# Side-chain replacements in a minibinder against Protein veg

The starting design was a 94-residue minibinder modelled against Protein veg from Bacillota.

Target sequence: MNSMDSIRDELRSHIGKTAILKANKGRKKIVTKKGVIDAVYPSIFVVELLGHEQAGRKISFTYSDVLTETVQITVIDDETIKEQDAIIS

Starting binder: MIKRRLIKEKRKGERRVTAYILEDEDGKKYLVIRIYDEDGDLNTAAVNKEEIKNKEWEKILEDILNKVLKKYIFYNGYKFVINLLKEKGVIEEQ

The predicted pose of the binder on its target:
Amino acid sequence: MNSMDSIRDELRSHIGKTAILKANKGRKKIVTKKGVIDAVYPSIFVVELLGHEQAGRKISFTYSDVLTETVQITVIDDETIKEQDAIIS
Amino acid sequence: MIKRRLIKEKRKGERRVTAYILEDEDGKKYLVIRIYDEDGDLNTAAVNKEEIKNKEWEKILEDILNKVLKKYIFYNGYKFVINLLKEKGVIEEQ
């Protein structure tokens, strides 16, 4: 499985989760955004931005953008929320 | 190894649009159109190069990039680009 397929499969498992994205705009300009992984398509993935100024905006990247660190994604995983509270939920 | 070959880049102020061929590790090629807008957002559209049927696609691509630079793309920029590719006959409508 090539590197782009591996990234696509990983992102697909995280659809619906919140992620922090750091994107390099160029010339030392780093843009940090928070969003929800909205869709994973064969060639690109889409993040819906969070925040009242950006609500409803969608941005998209290729999987090679992740490989080259043009965008760095940190998924906020539900597993970082305590498992031992599962009884109440 | 992932390979990229720049075809063309156009700029207008802080807006920038690039078109390149991406080749993955299996040798599969994609036409990629990447957009940086005034808000710093990155929007990307990609199609499998095998879907490109029109022999004049590079010439048509020039027109597409010019249109993308002129248009404010607030939401689904990748869909806007894909629709332009279909409208201009670079890829077939499905």
């Amino acid at each position: 499985m090539n590197s782009m397929d591996s990234i696509r499969d990983e992102l697909r498992s995280h659809i619906g989760k919140t992620a922090i994205l750091k994107a390099n705009k160029g010339r030392k300009k780093i843009v940090t955004k928070k969003g929800v992984i909205d869709a994973v398509y064969p060639s690109i993935f889409v993040v819906e931005l969070l925040g009242h100024e950006q609500a409803g905006r969608k941005i998209s990247f290729t999987y090679s953008d992740v490989l080259t660190e043009t965008v760095q994604i940190t998924v906020i995983d539900d597993e970082t929320i305590k498992e031992q509270d599962a009884i109440i939920s | 190894m992932i390979k990229r070959r720049l075809i063309k880049e156009k700029r207008k102020g802080e807006r920038r649009v690039t078109a390149y061929i991406l080749e993955d590790e299996d040798g599969k090629k994609y036409l990629v159109i990447r957009i940086y807008d005034e808000d710093g957002d990155l929007n990307t559209a990609a199609v499998n190069k095998e879907e490109i049927k029109n022999k004049e696609w590079e010439k048509i691509l020039e027109d597409i990039l010019n249109k993308v630079l002129k248009k404010y793309i607030f939401y689904n920029g990748y869909k806007f680009v894909i629709n332009l590719l279909k409208e201009k006959g670079v890829i077939e409508e499905q």

All structures and binding outcomes here were computed rather than measured. Target residues are labelled as such, and all others belong to the binder.

The binder's fourth strand paired with a target strand, with L42 and T44 hydrogen-bonding to target S60 and resting against target F61. I2 and L22 covered target M4, while D24, E25 and D26 made hydrogen bonds near the target's N-terminus. D37, D39 and D41 formed salt bridges with target R57, as did R34 with target D65. Y78 lay against target Y41, I44 and V46.

Each candidate was compared with the parent sequence, meaning the best design up to that point.

## 1. L42M

L42, in the fourth strand, shared a backbone hydrogen bond with target S60 and packed against target F61. Methionine brought a predicted gain and entered the parent sequence. It kept target F61 and reached target T70, although this model lacked the backbone bond and the D37 salt bridge. A longer, flexible nonpolar chain probably fitted this surface better.

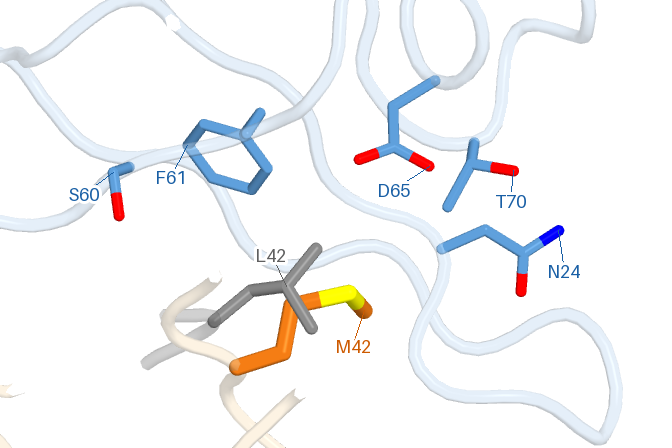
L42M is shown near target S60, F61 and T70, with the old side chain gray, the new one orange and target residues blue. Each close-up shows one of several predicted models, with close polar atoms joined by dashes; some don't hold up in repeat predictions, and the text doesn't count them.

## 2. K28E

K28, in the third strand, only grazed target D5. Reversing its charge was predicted to be harmless but no improvement, and the parent sequence stayed. Glutamate found no lasting partner, and T44 lost its packing against target F61. The lysine had apparently contributed little.

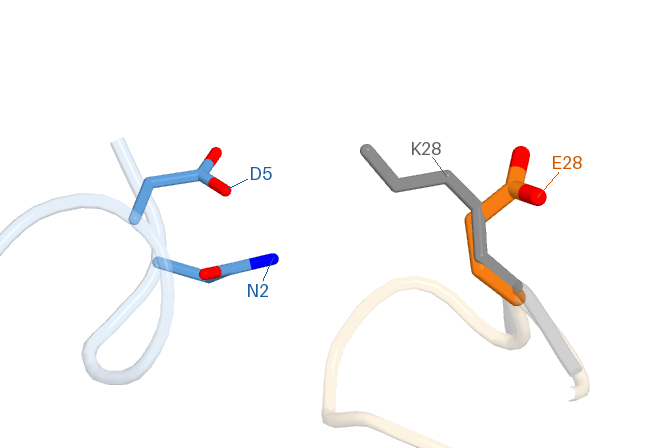
K28E is shown with target N2 and D5.

## 3. N43L

N43, in the fourth strand, hydrogen-bonded to target S60 and the backbone of target K58, and touched target I59. Leucine made no appreciable predicted difference and was not kept. It retained only the packing, while D37 and F74 picked up bonds to target R57. The asparagine's hydrogen bonds seemed dispensable.

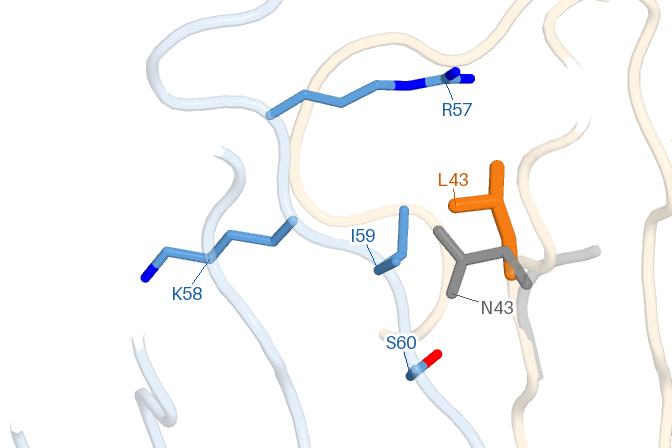
N43L is shown with target K58, I59 and S60.

## 4. D41T

D41, also in the fourth strand, formed a salt bridge with target K33. The prediction for threonine was level with the parent sequence, which remained in place. T41 hydrogen-bonded to target R57 and packed against it and target I59. Together with new bonds from D37 and the D39 backbone, this may have offset the missing charge.

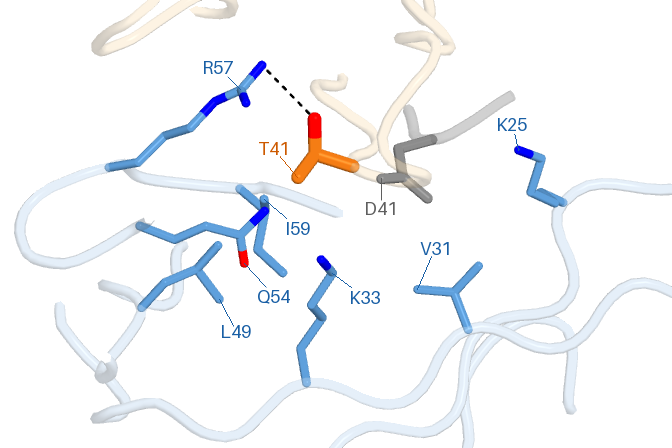
D41T is shown with target K33, R57 and I59.

## 5. E25F

The loop residue E25 touched target N2 and hydrogen-bonded to both the side chain and backbone of target S3. Phenylalanine gave a predicted loss and was dropped. The ring settled against target L67, while D24 and D26 lost contacts with target N2, and L22 with target M4. Nonpolar packing probably could not make up for the disrupted polar network.

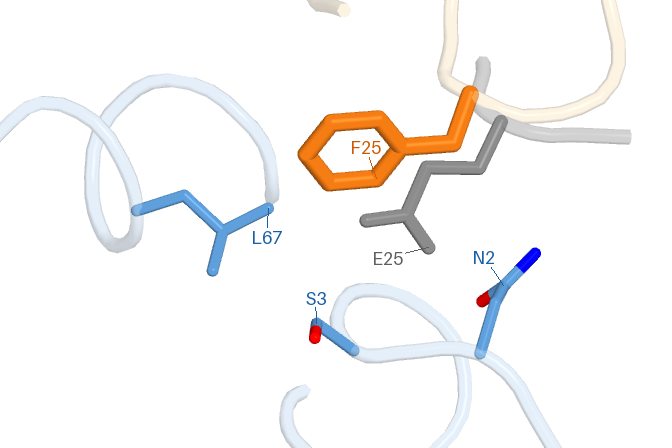
E25F is shown with target N2, S3 and L67.

## 6. Y30H+N43A

Y30, in the third strand, rested on target S43, and N43 contacted target K58, I59 and S60. Together the replacements were predicted to be harmful, and both were discarded. H30 merely brushed target S43, A43 hardly reached target S60, and Y78 left target V46. Smaller side chains may have thinned the interface, but neither was tested alone.

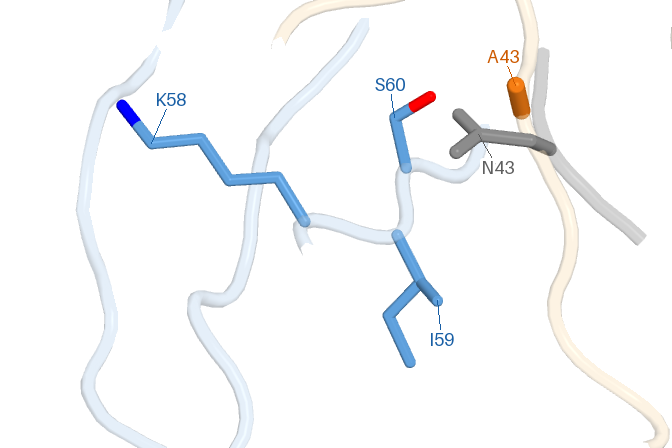
N43A is shown with target K58, I59 and S60.

## 7. D26S

D26, in a loop, hydrogen-bonded to target N2 but sat near the like charge of target D5. Serine left the prediction essentially unchanged and was not adopted. It kept only a faint contact with target N2, so relief from repulsion may have balanced the lost bond.

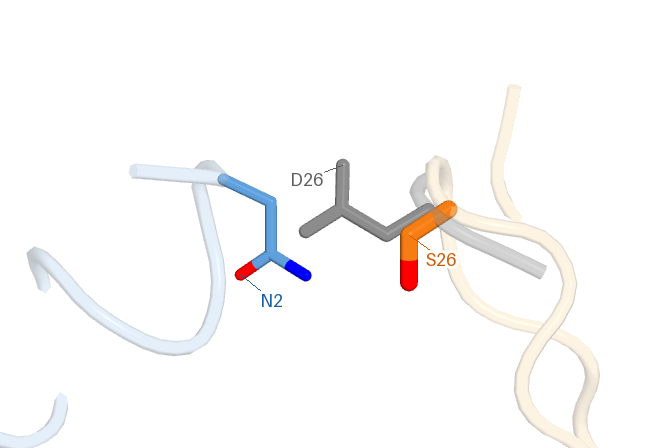
D26S is shown with target N2.

## 8. K28R

Arginine replaced K28, which lay at the edge of contact with target D5. The result was neither a predicted gain nor a loss, and lysine stayed. R28 did form a salt bridge with target D5. Since glutamate had fared similarly, charge here probably mattered little, as is common where water competes for ion pairs.

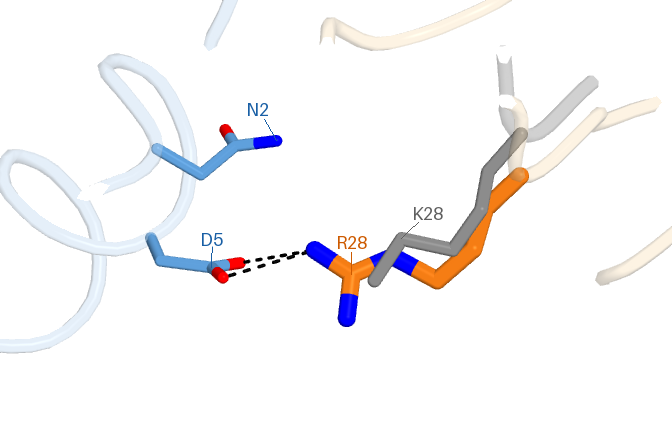
K28R is shown with target N2 and D5.

## 9. V47E

V47, in the fourth strand, had only a marginal contact with target S43. A predicted loss followed, and valine was retained. Glutamate made no stable target contact, yet D24 and D26 lost their hold on target N2, and N43 its bond to target K58. The effect was probably indirect, perhaps because valine supports a strand better than glutamate does.

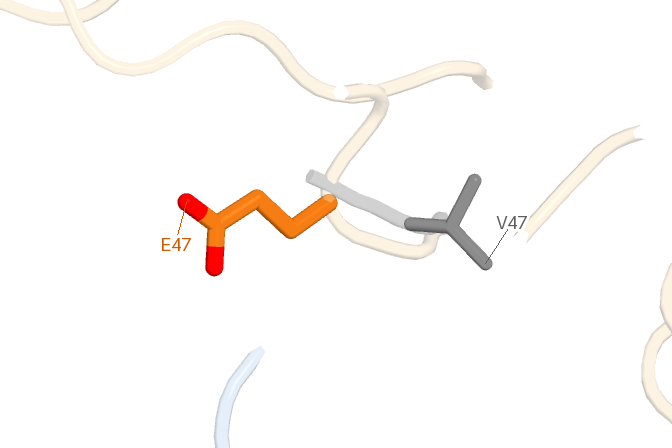
V47E is shown with the old binder laid onto the new pose and no target residue near enough to draw.

## 10. M42K

M42 packed against target F61 and T70. Lysine was predicted to be harmful and was set aside. It still touched target T70 and hydrogen-bonded to the backbone of target N24, but it left target F61. Length and flexibility alone were apparently insufficient when a charged tip drew the chain away from the aromatic ring.

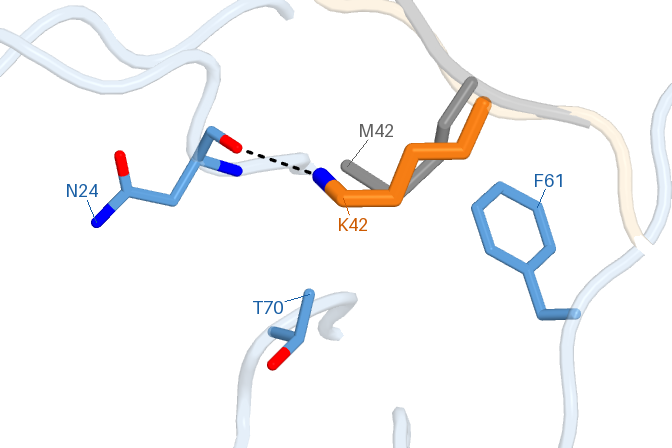
M42K is shown with target N24, F61 and T70.

## 11. A45G

A45, in the fourth strand, lightly touched target I44. Removing its methyl group was predicted to be harmless, though without benefit, so alanine stayed. Glycine had no persistent target contact, Y78 lost target V46, and the D37 salt bridge returned. The methyl group seemed to add little.

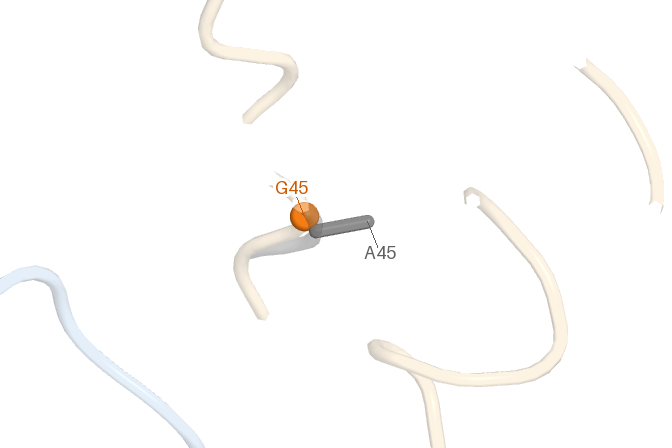
A45G is shown with no target residue near enough to draw.

## 12. D24K+D41I

D24, in the second strand, hydrogen-bonded to target N2, and D41 paired with target K33. This candidate suffered a large predicted loss and was rejected. It could not be placed reliably on the target, so its contacts offered no explanation. The tolerance of D41T might point toward D24K, but isoleucine lacks threonine's hydroxyl, and either replacement could have been responsible.

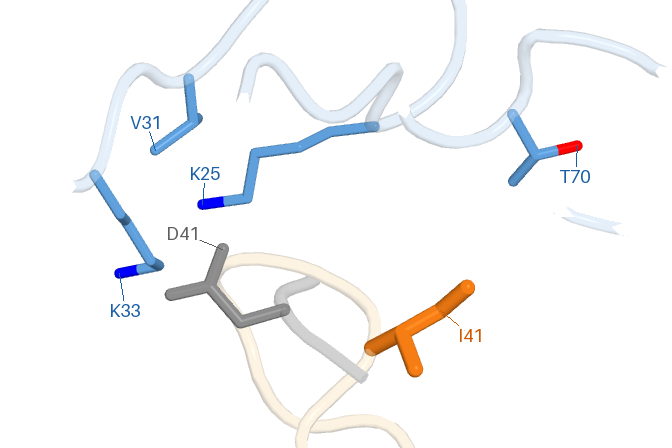
D41I is shown near target K25, V31 and K33, with the variant laid onto the earlier design's pose.

## 13. N43S

Serine replaced N43, which bonded to target K58 and S60 and packed against target I59. Predicted binding was about the same, and the parent sequence stood. S43 only skimmed those residues, and L22 lost target M4. As with leucine, the result suggested that this side chain carried little of the interface.

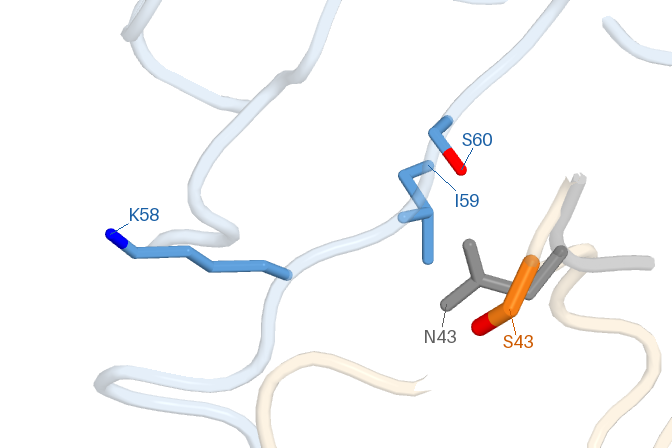
N43S is shown with target K58, I59 and S60.

## 14. F74E

The loop residue F74 made a glancing contact with target I59. Glutamate was neutral in the prediction and was not carried forward. It approached target R57 without forming a salt bridge, although D37 regained one. The position was probably too peripheral for either side chain to matter much.

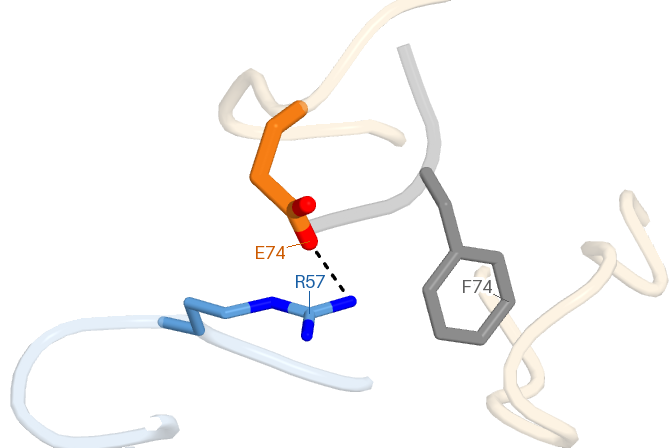
F74E is shown with target R57, the old binder laid onto the new pose.

## 15. L22R

L22, in the second strand, packed against target M4 and S64. Arginine produced a large predicted loss, and leucine remained. No dependable binding arrangement emerged. A long, charged side chain probably could not be accommodated where leucine had covered the target's methionine.

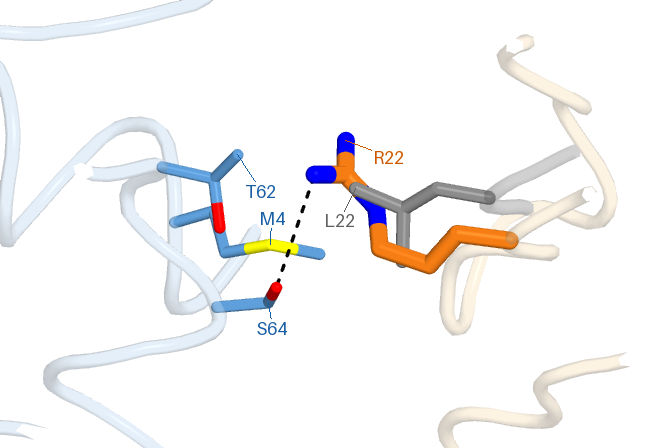
L22R is shown with target M4, T62 and S64.

## 16. D39L

In the parent sequence, the loop residue D39 made a backbone hydrogen bond to target K25. Leucine was predicted to be helpful and joined M42 in the new parent sequence. It packed against target R57, while D24 and D26 lost contacts with target N2. Arginine has a nonpolar stem as well as a charged tip, and leucine may have benefited from covering it.

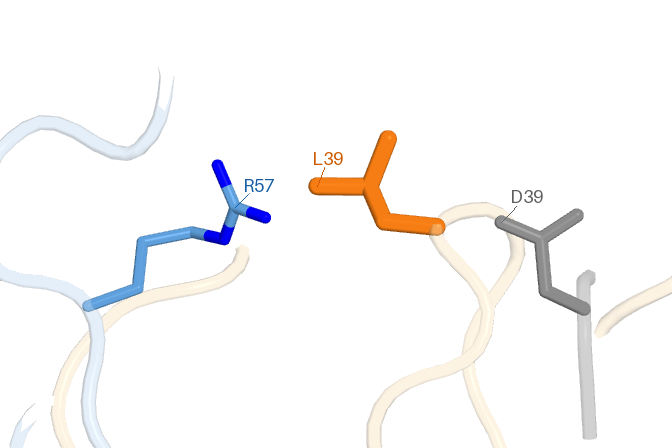
D39L is shown with target R57, the old binder laid onto the new pose.

## 17. M42H

In the updated parent sequence, M42 packed against target F61 and shared a backbone hydrogen bond with target S60. Histidine caused a large predicted loss and was not kept. It preserved both contacts, so these did not explain the result. Elsewhere, R4 lost its bond to target T68, and R16 its bond to the backbone of target K25. A rigid, polar ring may have fitted poorly and shifted the surrounding interface.

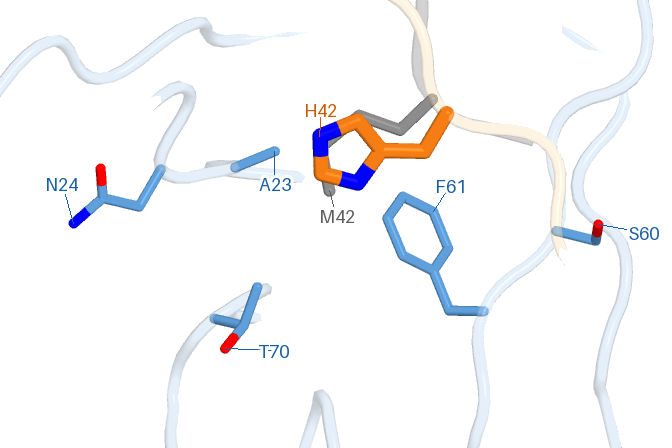
M42H is shown with target N24, S60, F61 and T70.

## 18. L65I+Y78F

L65, in the first helix, had no regular contact with the target, while Y78, in the second, lay against target Y41, I44 and V46. The pair yielded a predicted gain, and both entered the parent sequence. I65 remained out of contact, and F78 kept target Y41 and I44 but not V46. Removing the hydroxyl may have suited this largely nonpolar patch, or isoleucine may have improved the binder's own packing. No candidate separated the two.

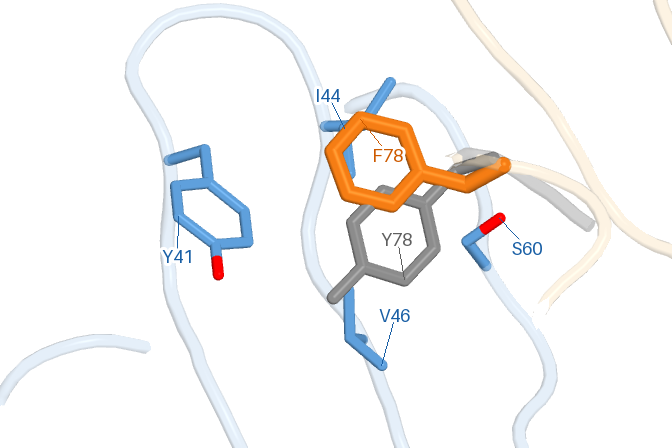
Y78F is shown with target Y41, I44 and V46.

## 19. N43H

N43 now hydrogen-bonded to the backbone of target K58. With histidine the prediction held steady, and the parent sequence was unchanged. H43 made the same bond, and added contacts from I2, D37 and L39 brought no evident benefit. The position again appeared permissive.

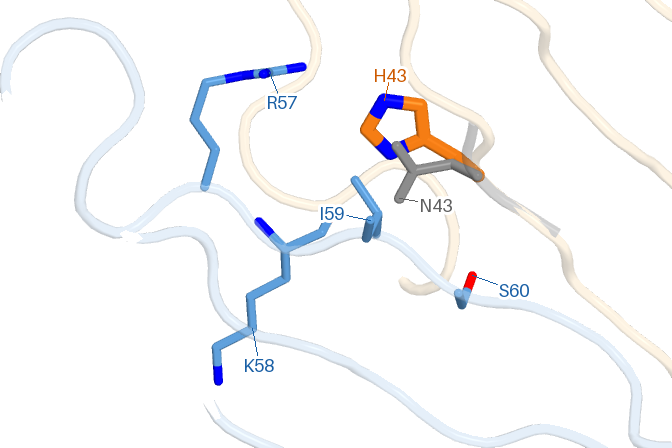
N43H is shown with target K58, I59 and S60.

## The final design

The best design came from candidate 18 and carried D39L+L42M+L65I+Y78F. It showed a large predicted gain over the start, and its interface was modelled with confidence.

Final binder: MIKRRLIKEKRKGERRVTAYILEDEDGKKYLVIRIYDELGDMNTAAVNKEEIKNKEWEKILEDIINKVLKKYIFYNGFKFVINLLKEKGVIEEQ

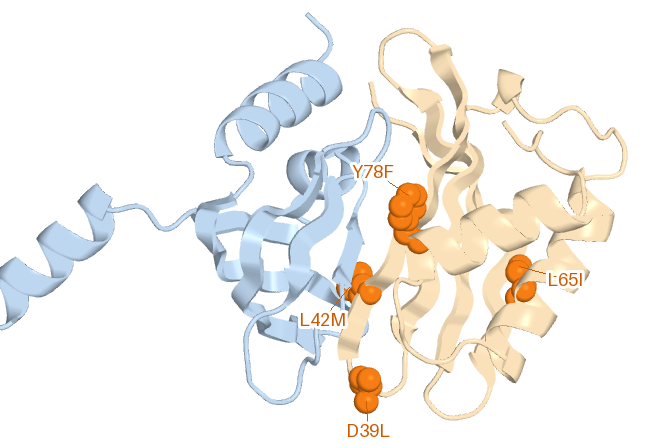
The final complex is shown with the target pale blue, the binder pale orange and the side chains that differ from the start as orange spheres.

## What the predictions favored

The predictions favored a paired strand flanked by nonpolar packing. Binder positions 42 and 44 held the backbone bonds to target S60 and covered target F61. Position 42 did best with flexible, nonpolar methionine, ahead of leucine, while lysine and histidine were predicted to be harmful. Leucine was preferred at 39, against target R57, and at 22, beside target M4 and S64. An aromatic ring at 78 covered target Y41 and I44, although phenylalanine was tested only alongside L65I.

Among the polar contacts, the predictions supported keeping E25 against target S3. The salt bridges from R4 and R34 to target D65 were present in the final design but were never tested. Positions 26, 28, 41, 43, 45 and 74 tolerated the single replacements tried, and extra salt bridges from R28 or D37 did not reliably bring a predicted gain.

The predictions argued against arginine at 22, lysine or histidine at 42, phenylalanine at 25 and glutamate at 47, as well as the combinations Y30H+N43A and D24K+D41I.